Scientist: One arginine on the target is ringed by binder backbone and acidic side chains. It belongs to a Streptomyces GntR C-terminal domain-containing protein.

The target sequence: MRLAETQDPAVLASLREHHRAMTTAVTADDPAELTAADMRFHETLVACLRNQRLERTSRTLLVETRMCLARLEGHYSMPQEAVDEHADIVGAIESADVTAVIKAVGDHMTNAAELLDRLHAQRTA

The starting minibinder: QTFLEVFRSMGVDEEDIEELAEVFEELVELLINDDDDDEEDEAHYEKLRRLRKLIEKMIRDGSPEIIAALAYLIFLDMIYDFIQQ

Here is the predicted structure of the unmutated complex.
């Protein structure tokens, strides 16, 4: 519901900028910037939902995620397809279609879960 | 939900998974509830403390990079549940 209120050009421009930063980071092989840009994308998305409790929850999760990634030395990367899913979310928001936004976010979540499960299986094989 | 199954497949202790599911459901209920009083805000902060401690425990016990990715997945699921209302 509140995502339809993200028709503010400044909010949309910010989301596009963060997605562009993710695409650039993949091309540059820069996983630290990829992670930071992805977090900024979702932080912007949460902020425009205008729910203080959601914002506090997301901040707690993002802090923990960033602290864990700062401890990592190995490869933590996201394939271009997962980055492209962020463009799908932006496109759904631009269409002002709440059903499309729910689907794009849900698909992104499902795909991320499947990707993480496959990456874990590969590392334990 | 879906992220709980991924944690389970990684061998996270079932007791931790059950506590995570409980805390998550309570947080979602507080997100959806329009009641904006101070005691519910205090309860929300306490649930966040429980969530943070649980994630930190799972990070200590598991692979940090995988757990970090799963914390991100929990975040996405929270957004999804909220926008569905």

Colleague: That is target R53. All structures and binding outcomes here are computed, not measured. Mutated positions are the binder's, and the residues they touch are the target's.

Scientist: What about Y45F, L48I, E56M and Y80F together? Y45 hydrogen-bonds to R56, L48 meets R56 and T57, E56 sits near like-charged target E64, and Y80 covers I102, V105, G106 and M109.

Colleague: The variant ranks lower than the start, our reference, and has no reliable pose. Losing the Y45 hydroxyl may contribute.

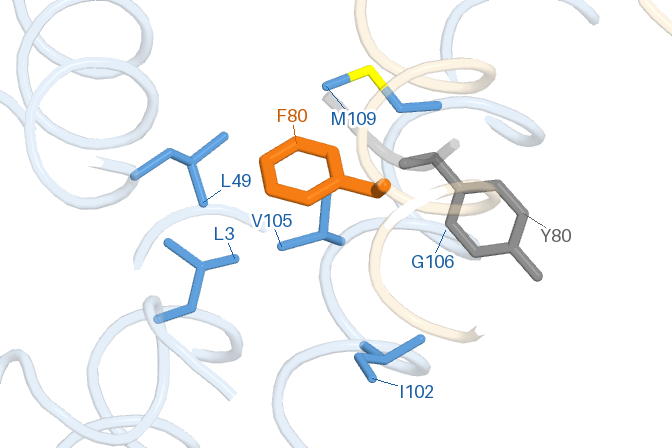
Y80F near target I102, V105 and M109, with old side chain gray, new orange and target residues blue. Each close-up shows one of several predicted models, with close polar atoms joined by dashes; only those that persist from model to model count as bonds in the text.

Scientist: And P64I, L73A, F75Y and M78G? P64 grazes C68 and R71, L73 meets A112, A113 and L116, F75 lies against H42, V46, S58 and L61, and M78 touches T57.

Colleague: A weaker binder is expected, its placement uncertain. Alanine and glycine probably give up hydrophobic packing.

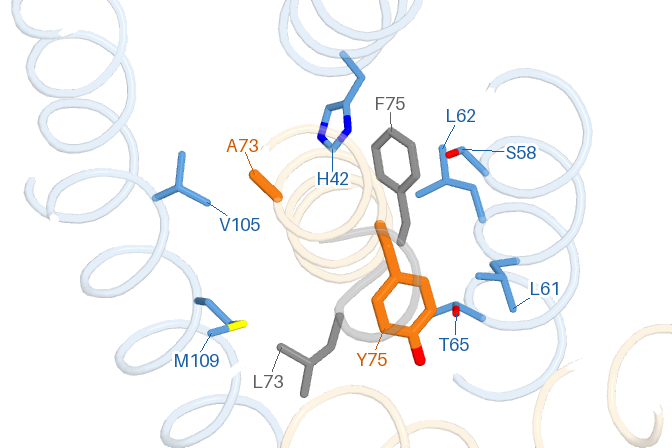
F75Y and L73A with target H42, L61 and M109.

Scientist: D35S with P64D? The D35 backbone bonds to R53, while P64 skims C68 and R71.

Colleague: The ranking is essentially unchanged. Serine keeps that bond, which needs no particular side chain, and D64 finds no lasting partner.

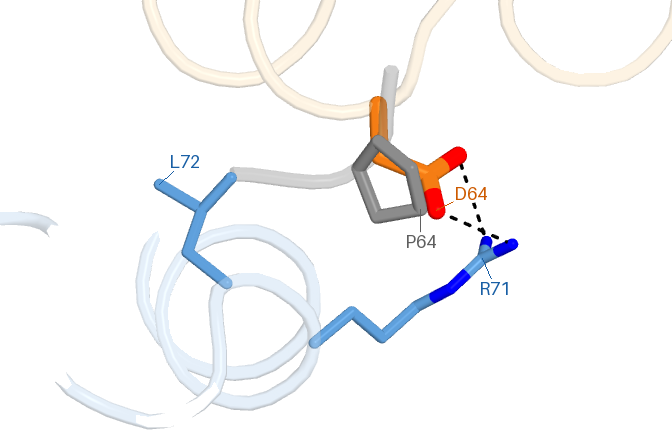
P64D near target R71 and L72.

Scientist: How do M10F, D41E and I66S fare? M10 rests on H120, D41 salt-bridges R53 and R56, and I66 brushes H120 and R123.

Colleague: They rank higher and become the reference. F10 reaches L116 as well as H120, E41 keeps the bridges, and S66 grazes H120. The ring may bury more surface, though no mutation is isolated.

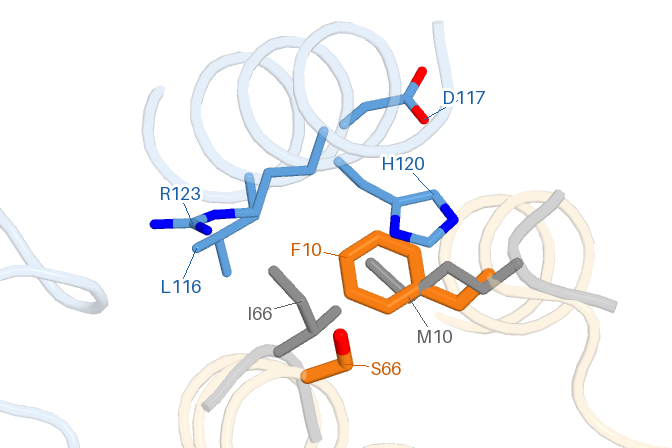
M10F and I66S with target L116, H120 and R123.

Scientist: Consider F10Y, L31D, A71I and I79M. F10 contacts L116 and H120, L31 contacts R53 and L54, A71 meets T65, and I79 meets V46.

Colleague: This variant is far less likely to bind, by the model, and has no dependable pose. Aspartate beside hydrophobic L54 is one suspect, crowding by I71 another.

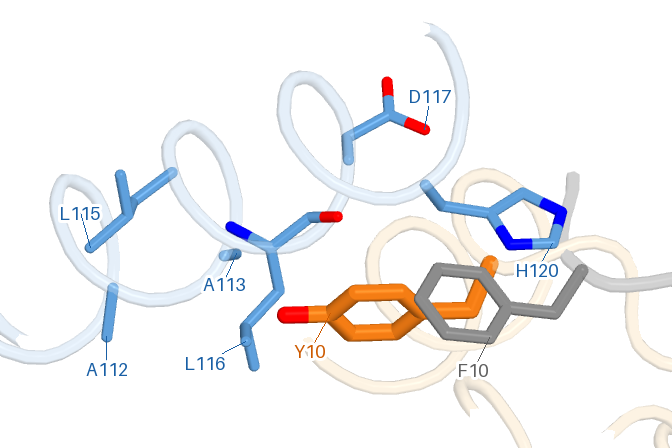
F10Y near target L116 and H120, with the variant laid onto the earlier pose.

Scientist: What of E5R, E40S, G62Q and D77E? E5 and G62 lack steady partners, E40 salt-bridges R53, and D77 lies against M109.

Colleague: They are predicted to stabilize the complex and are carried forward. R5 pairs with D117, S40 only brushes R53, Q62 stays free, and E77 keeps M109. Replacing an acid with a base near D117 plausibly helps.

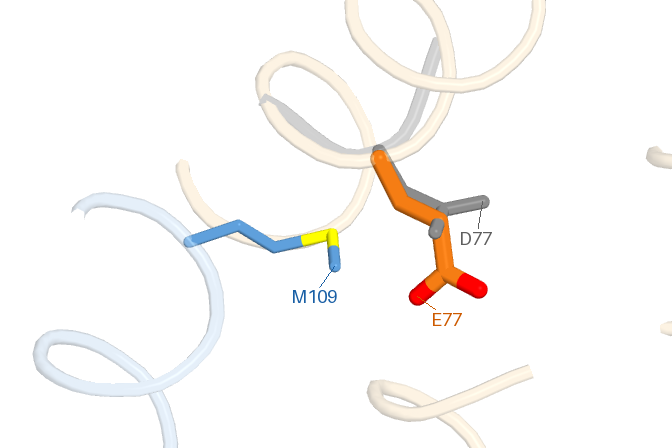
D77E beside target M109.

Scientist: H44Y and P64E? H44 lies along R53 and R56, hydrogen-bonding to R56, T57 and the R53 backbone. P64 grazes C68.

Colleague: We get a new reference, expected to be a stronger binder. Y44 keeps those contacts except the R56 hydrogen bond, and binder E64 has no steady partner. Binder S40 now bonds to R53, while E41 loses its R56 bridge. The larger ring may suit the arginines' flat faces.

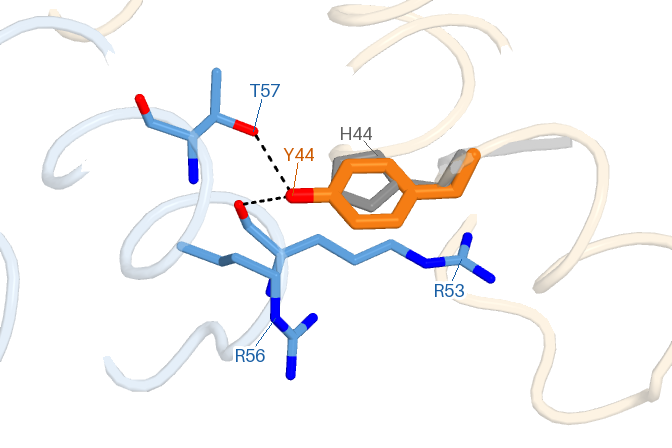
H44Y among target R53, R56 and T57.

Scientist: Suppose we take F10L and Y80F. F10 now rests on H120, and Y80 still spans I102, V105, G106 and M109.

Colleague: The variant ranks about level, so the reference stays. Both replacements keep those partners. The Y80 hydroxyl looks dispensable, suggesting that the first variant suffered from its other mutations.

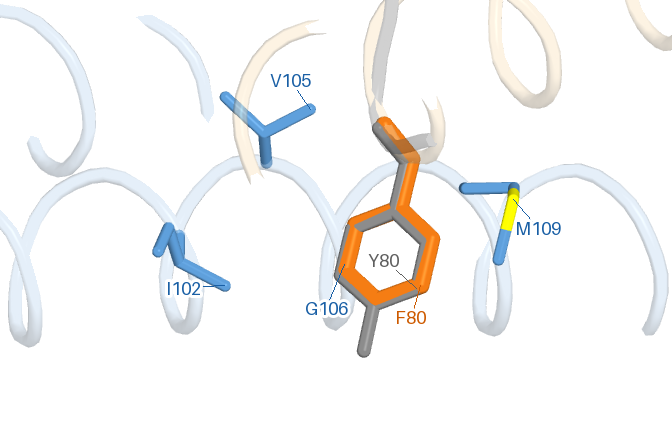
Y80F against target I102, V105, G106 and M109.

Scientist: L27Y with Y44I? L27 just reaches T57, and Y44 engages R53, R56 and T57.

Colleague: That is predicted to destabilize the complex greatly, leaving no trustworthy pose. Isoleucine lacks the ring and hydrogen-bonding group that histidine and tyrosine share, and Y27 may be too bulky.

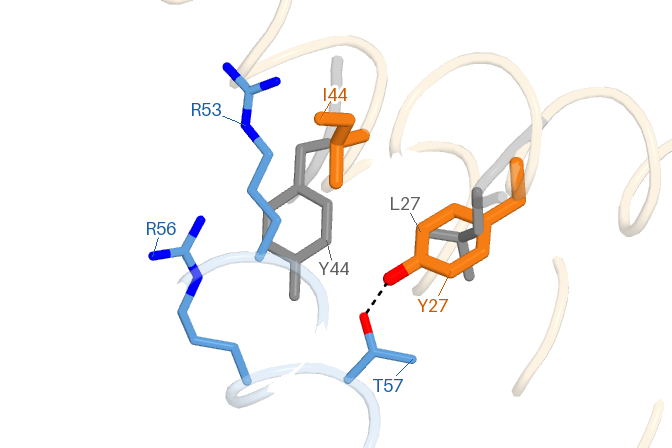
Y44I and L27Y near target R53, R56 and T57.

Scientist: What happens with L27R, I67P and F82W? L27 skims T57, I67 has no regular partner, and F82 nestles against R2, L49, N51 and L54.

Colleague: They rank far lower, with the pose unresolved. Proline probably disrupts the binder's fourth helix, which supplies most of the hydrophobic interface.

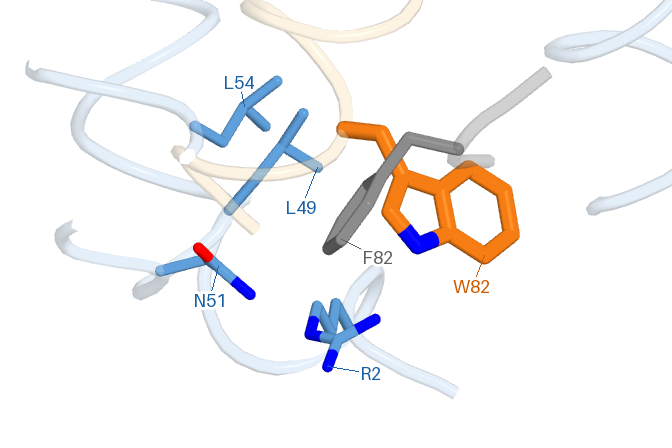
F82W near target L49, N51 and L54, with the variant laid onto the earlier pose.

Scientist: And F10Y with A68G? F10 touches H120, and A68 touches C68.

Colleague: By the model, binding is more likely, and this becomes the reference. Y10 contacts L116 and H120 and hydrogen-bonds to the L116 backbone, while G68 grazes target E64, T65 and C68. The hydroxyl may help, so F10Y's earlier companions probably caused that drop.

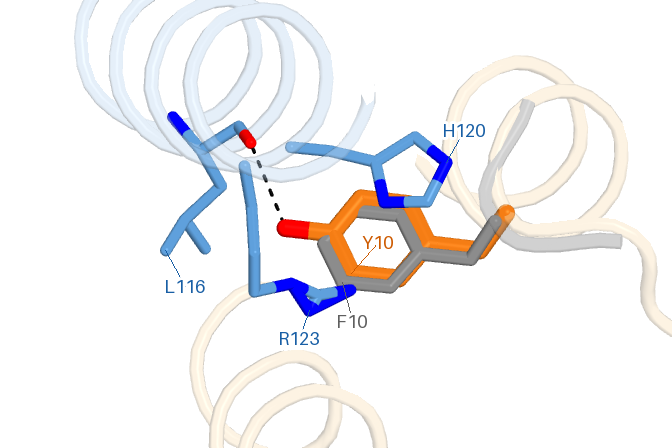
F10Y with target L116, H120 and R123.

Scientist: A69N and E77I? A69 lightly touches T65, C68, L69 and L116, and E77 leans on M109.

Colleague: Expect a much weaker binder, with no settled pose. Asparagine may be too large and polar between those leucines.

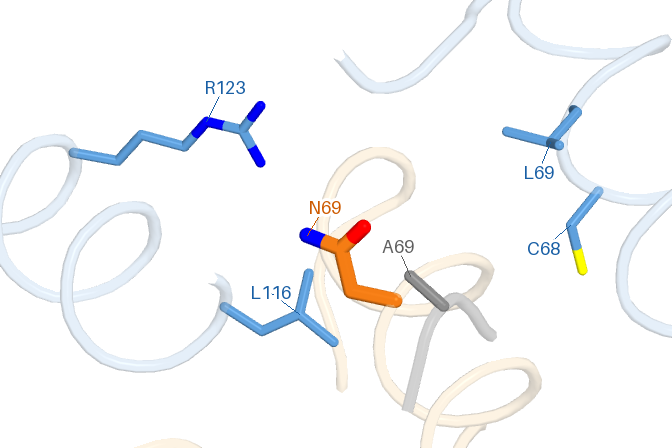
A69N near target C68, L69 and L116.

Scientist: How about I74W, E77I and I79M? I74 meets L61, E77 meets M109, and I79 meets L54.

Colleague: The ranking falls sharply. W74 loses L61, though I77 touches G106 and M109, and M79 keeps L54. Binder Y10 also stops packing against L116. Tryptophan may fit poorly, but E77I, shared with the previous variant, is also suspect.

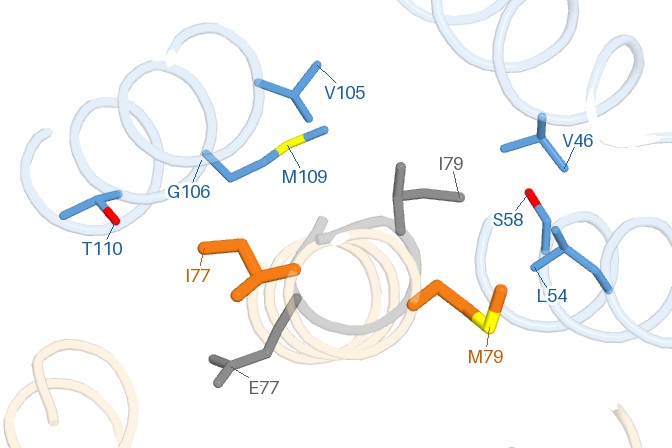
I79M and E77I with target L54, G106 and M109.

Scientist: Take S9N, L27R, E64R and A69I. S9 hydrogen-bonds to D117 and, through backbone, H120. L27 grazes T57, binder E64 grazes C68 and R71, and A69 brushes T65, C68, L69 and L116.

Colleague: Predicted binding is far less likely, and no clear pose emerges. Position 69 may again lack room, and R64 could repel target R71.

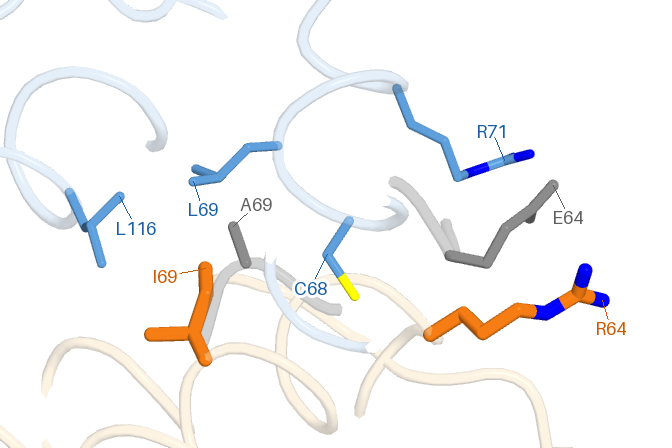
E64R and A69I near target C68, L69, R71 and L116.

Scientist: S9R, L30M, L51I and F75L? S9 bonds to D117 and H120, the L30 backbone bonds to R53, L51 skims T57 and L61, and F75 sits among H42, V46, S58, L61 and L62.

Colleague: A large destabilization is predicted, and the pose shifts. R9 salt-bridges D117 while binder R5 loses it, M30 keeps its bond, and I51 loses contact. L75 retains only L61, so it probably underfills that pocket.

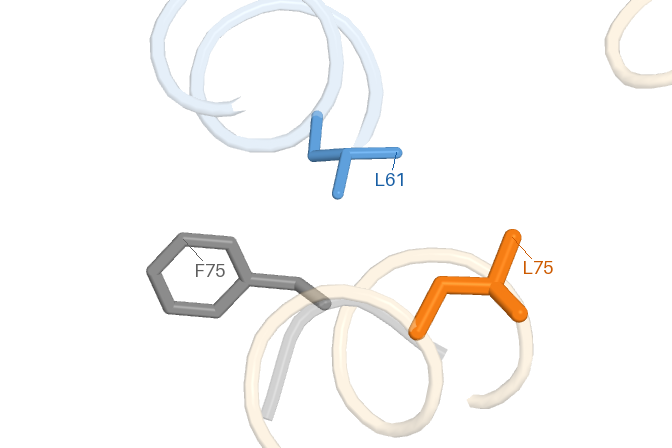
F75L beside target L61, with the old binder laid onto the new pose.

Scientist: What about E65F and M78Y? E65 lies against R71 and L72, and M78 against L54, T57, S58 and L61.

Colleague: This ranks far below the reference and cannot be placed reliably. A rigid ring may not fit where flexible methionine does, and F65 removes an acid near R71.

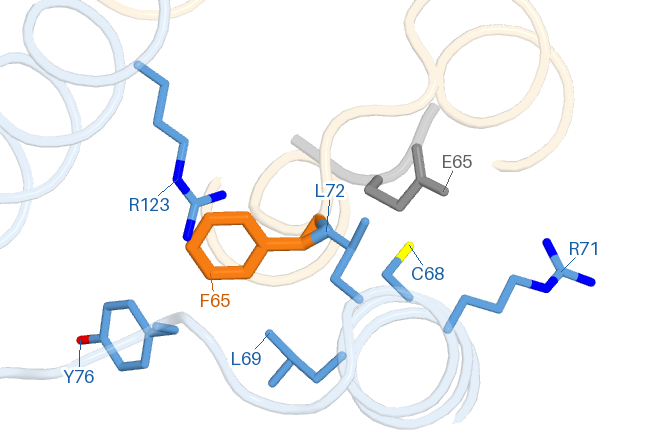
E65F near target R71, L72 and R123.

Scientist: And T2W with E77W? T2 brushes M109 and A113, and E77 rests on M109.

Colleague: The model expects a weaker binder. W2 reaches T110, A113 and E114, but W77 only grazes M109, and binder Y72 and L73 lose A112. Added bulk may disturb the central packing.

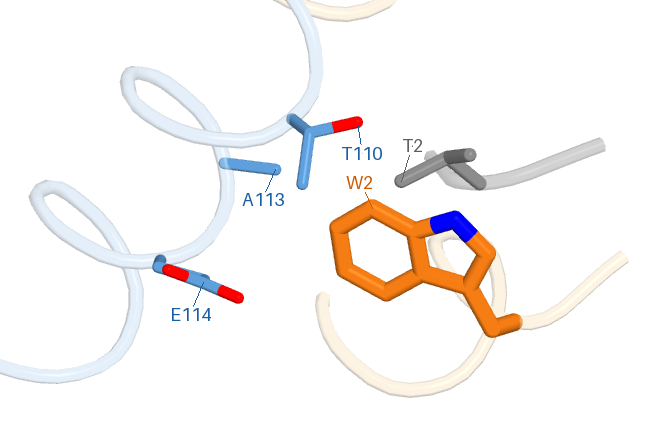
T2W with target T110, A113 and E114, with the old binder laid onto the new pose.

Scientist: Which design comes out best?

Colleague: The reference formed by F10Y and A68G, which ranks far above the start and has a confidently predicted interface. It carries E5R, M10Y, E40S, D41E, H44Y, G62Q, P64E, I66S, A68G and D77E.

Its sequence: QTFLRVFRSYGVDEEDIEELAEVFEELVELLINDDDDDESEEAYYEKLRRLRKLIEKMIRDQSEESIGALAYLIFLEMIYDFIQQ

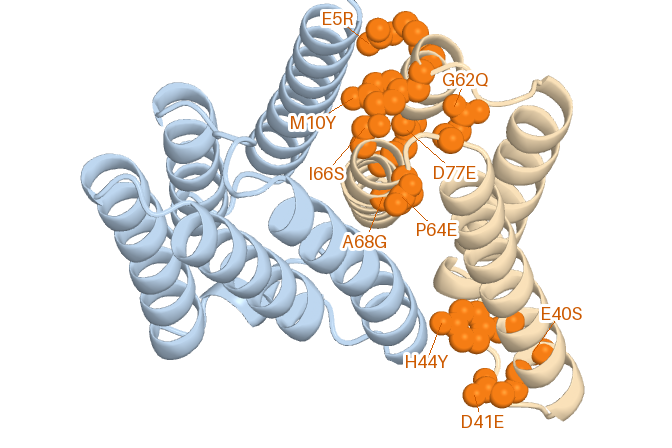
The final complex, target pale blue and binder pale orange, with side chains that differ from the start as orange spheres.

Scientist: So what does this target want?

Colleague: The predictions favor a closely fitting hydrophobic fourth helix on the binder. Its Y72 hydrogen-bonds to target D38, H42 and H108, F75 fills the pocket by L61, and L73, I74, M78, F82 and I83 add packing. Position 80 takes tyrosine or phenylalanine.

Around target R53 and R56, they favor backbone hydrogen bonds, an acid at binder position 41, and tyrosines at 44 and 45. Near target L116, D117 and H120, they favor arginine at binder position 5, serine at 9 and tyrosine at 10.

They disfavor enlarging binder positions 27, 69, 74 or 78, shrinking 75, bulky hydrophobics at 77, and proline within the fourth helix. Every mutation came with others, so these single-position preferences remain inferences.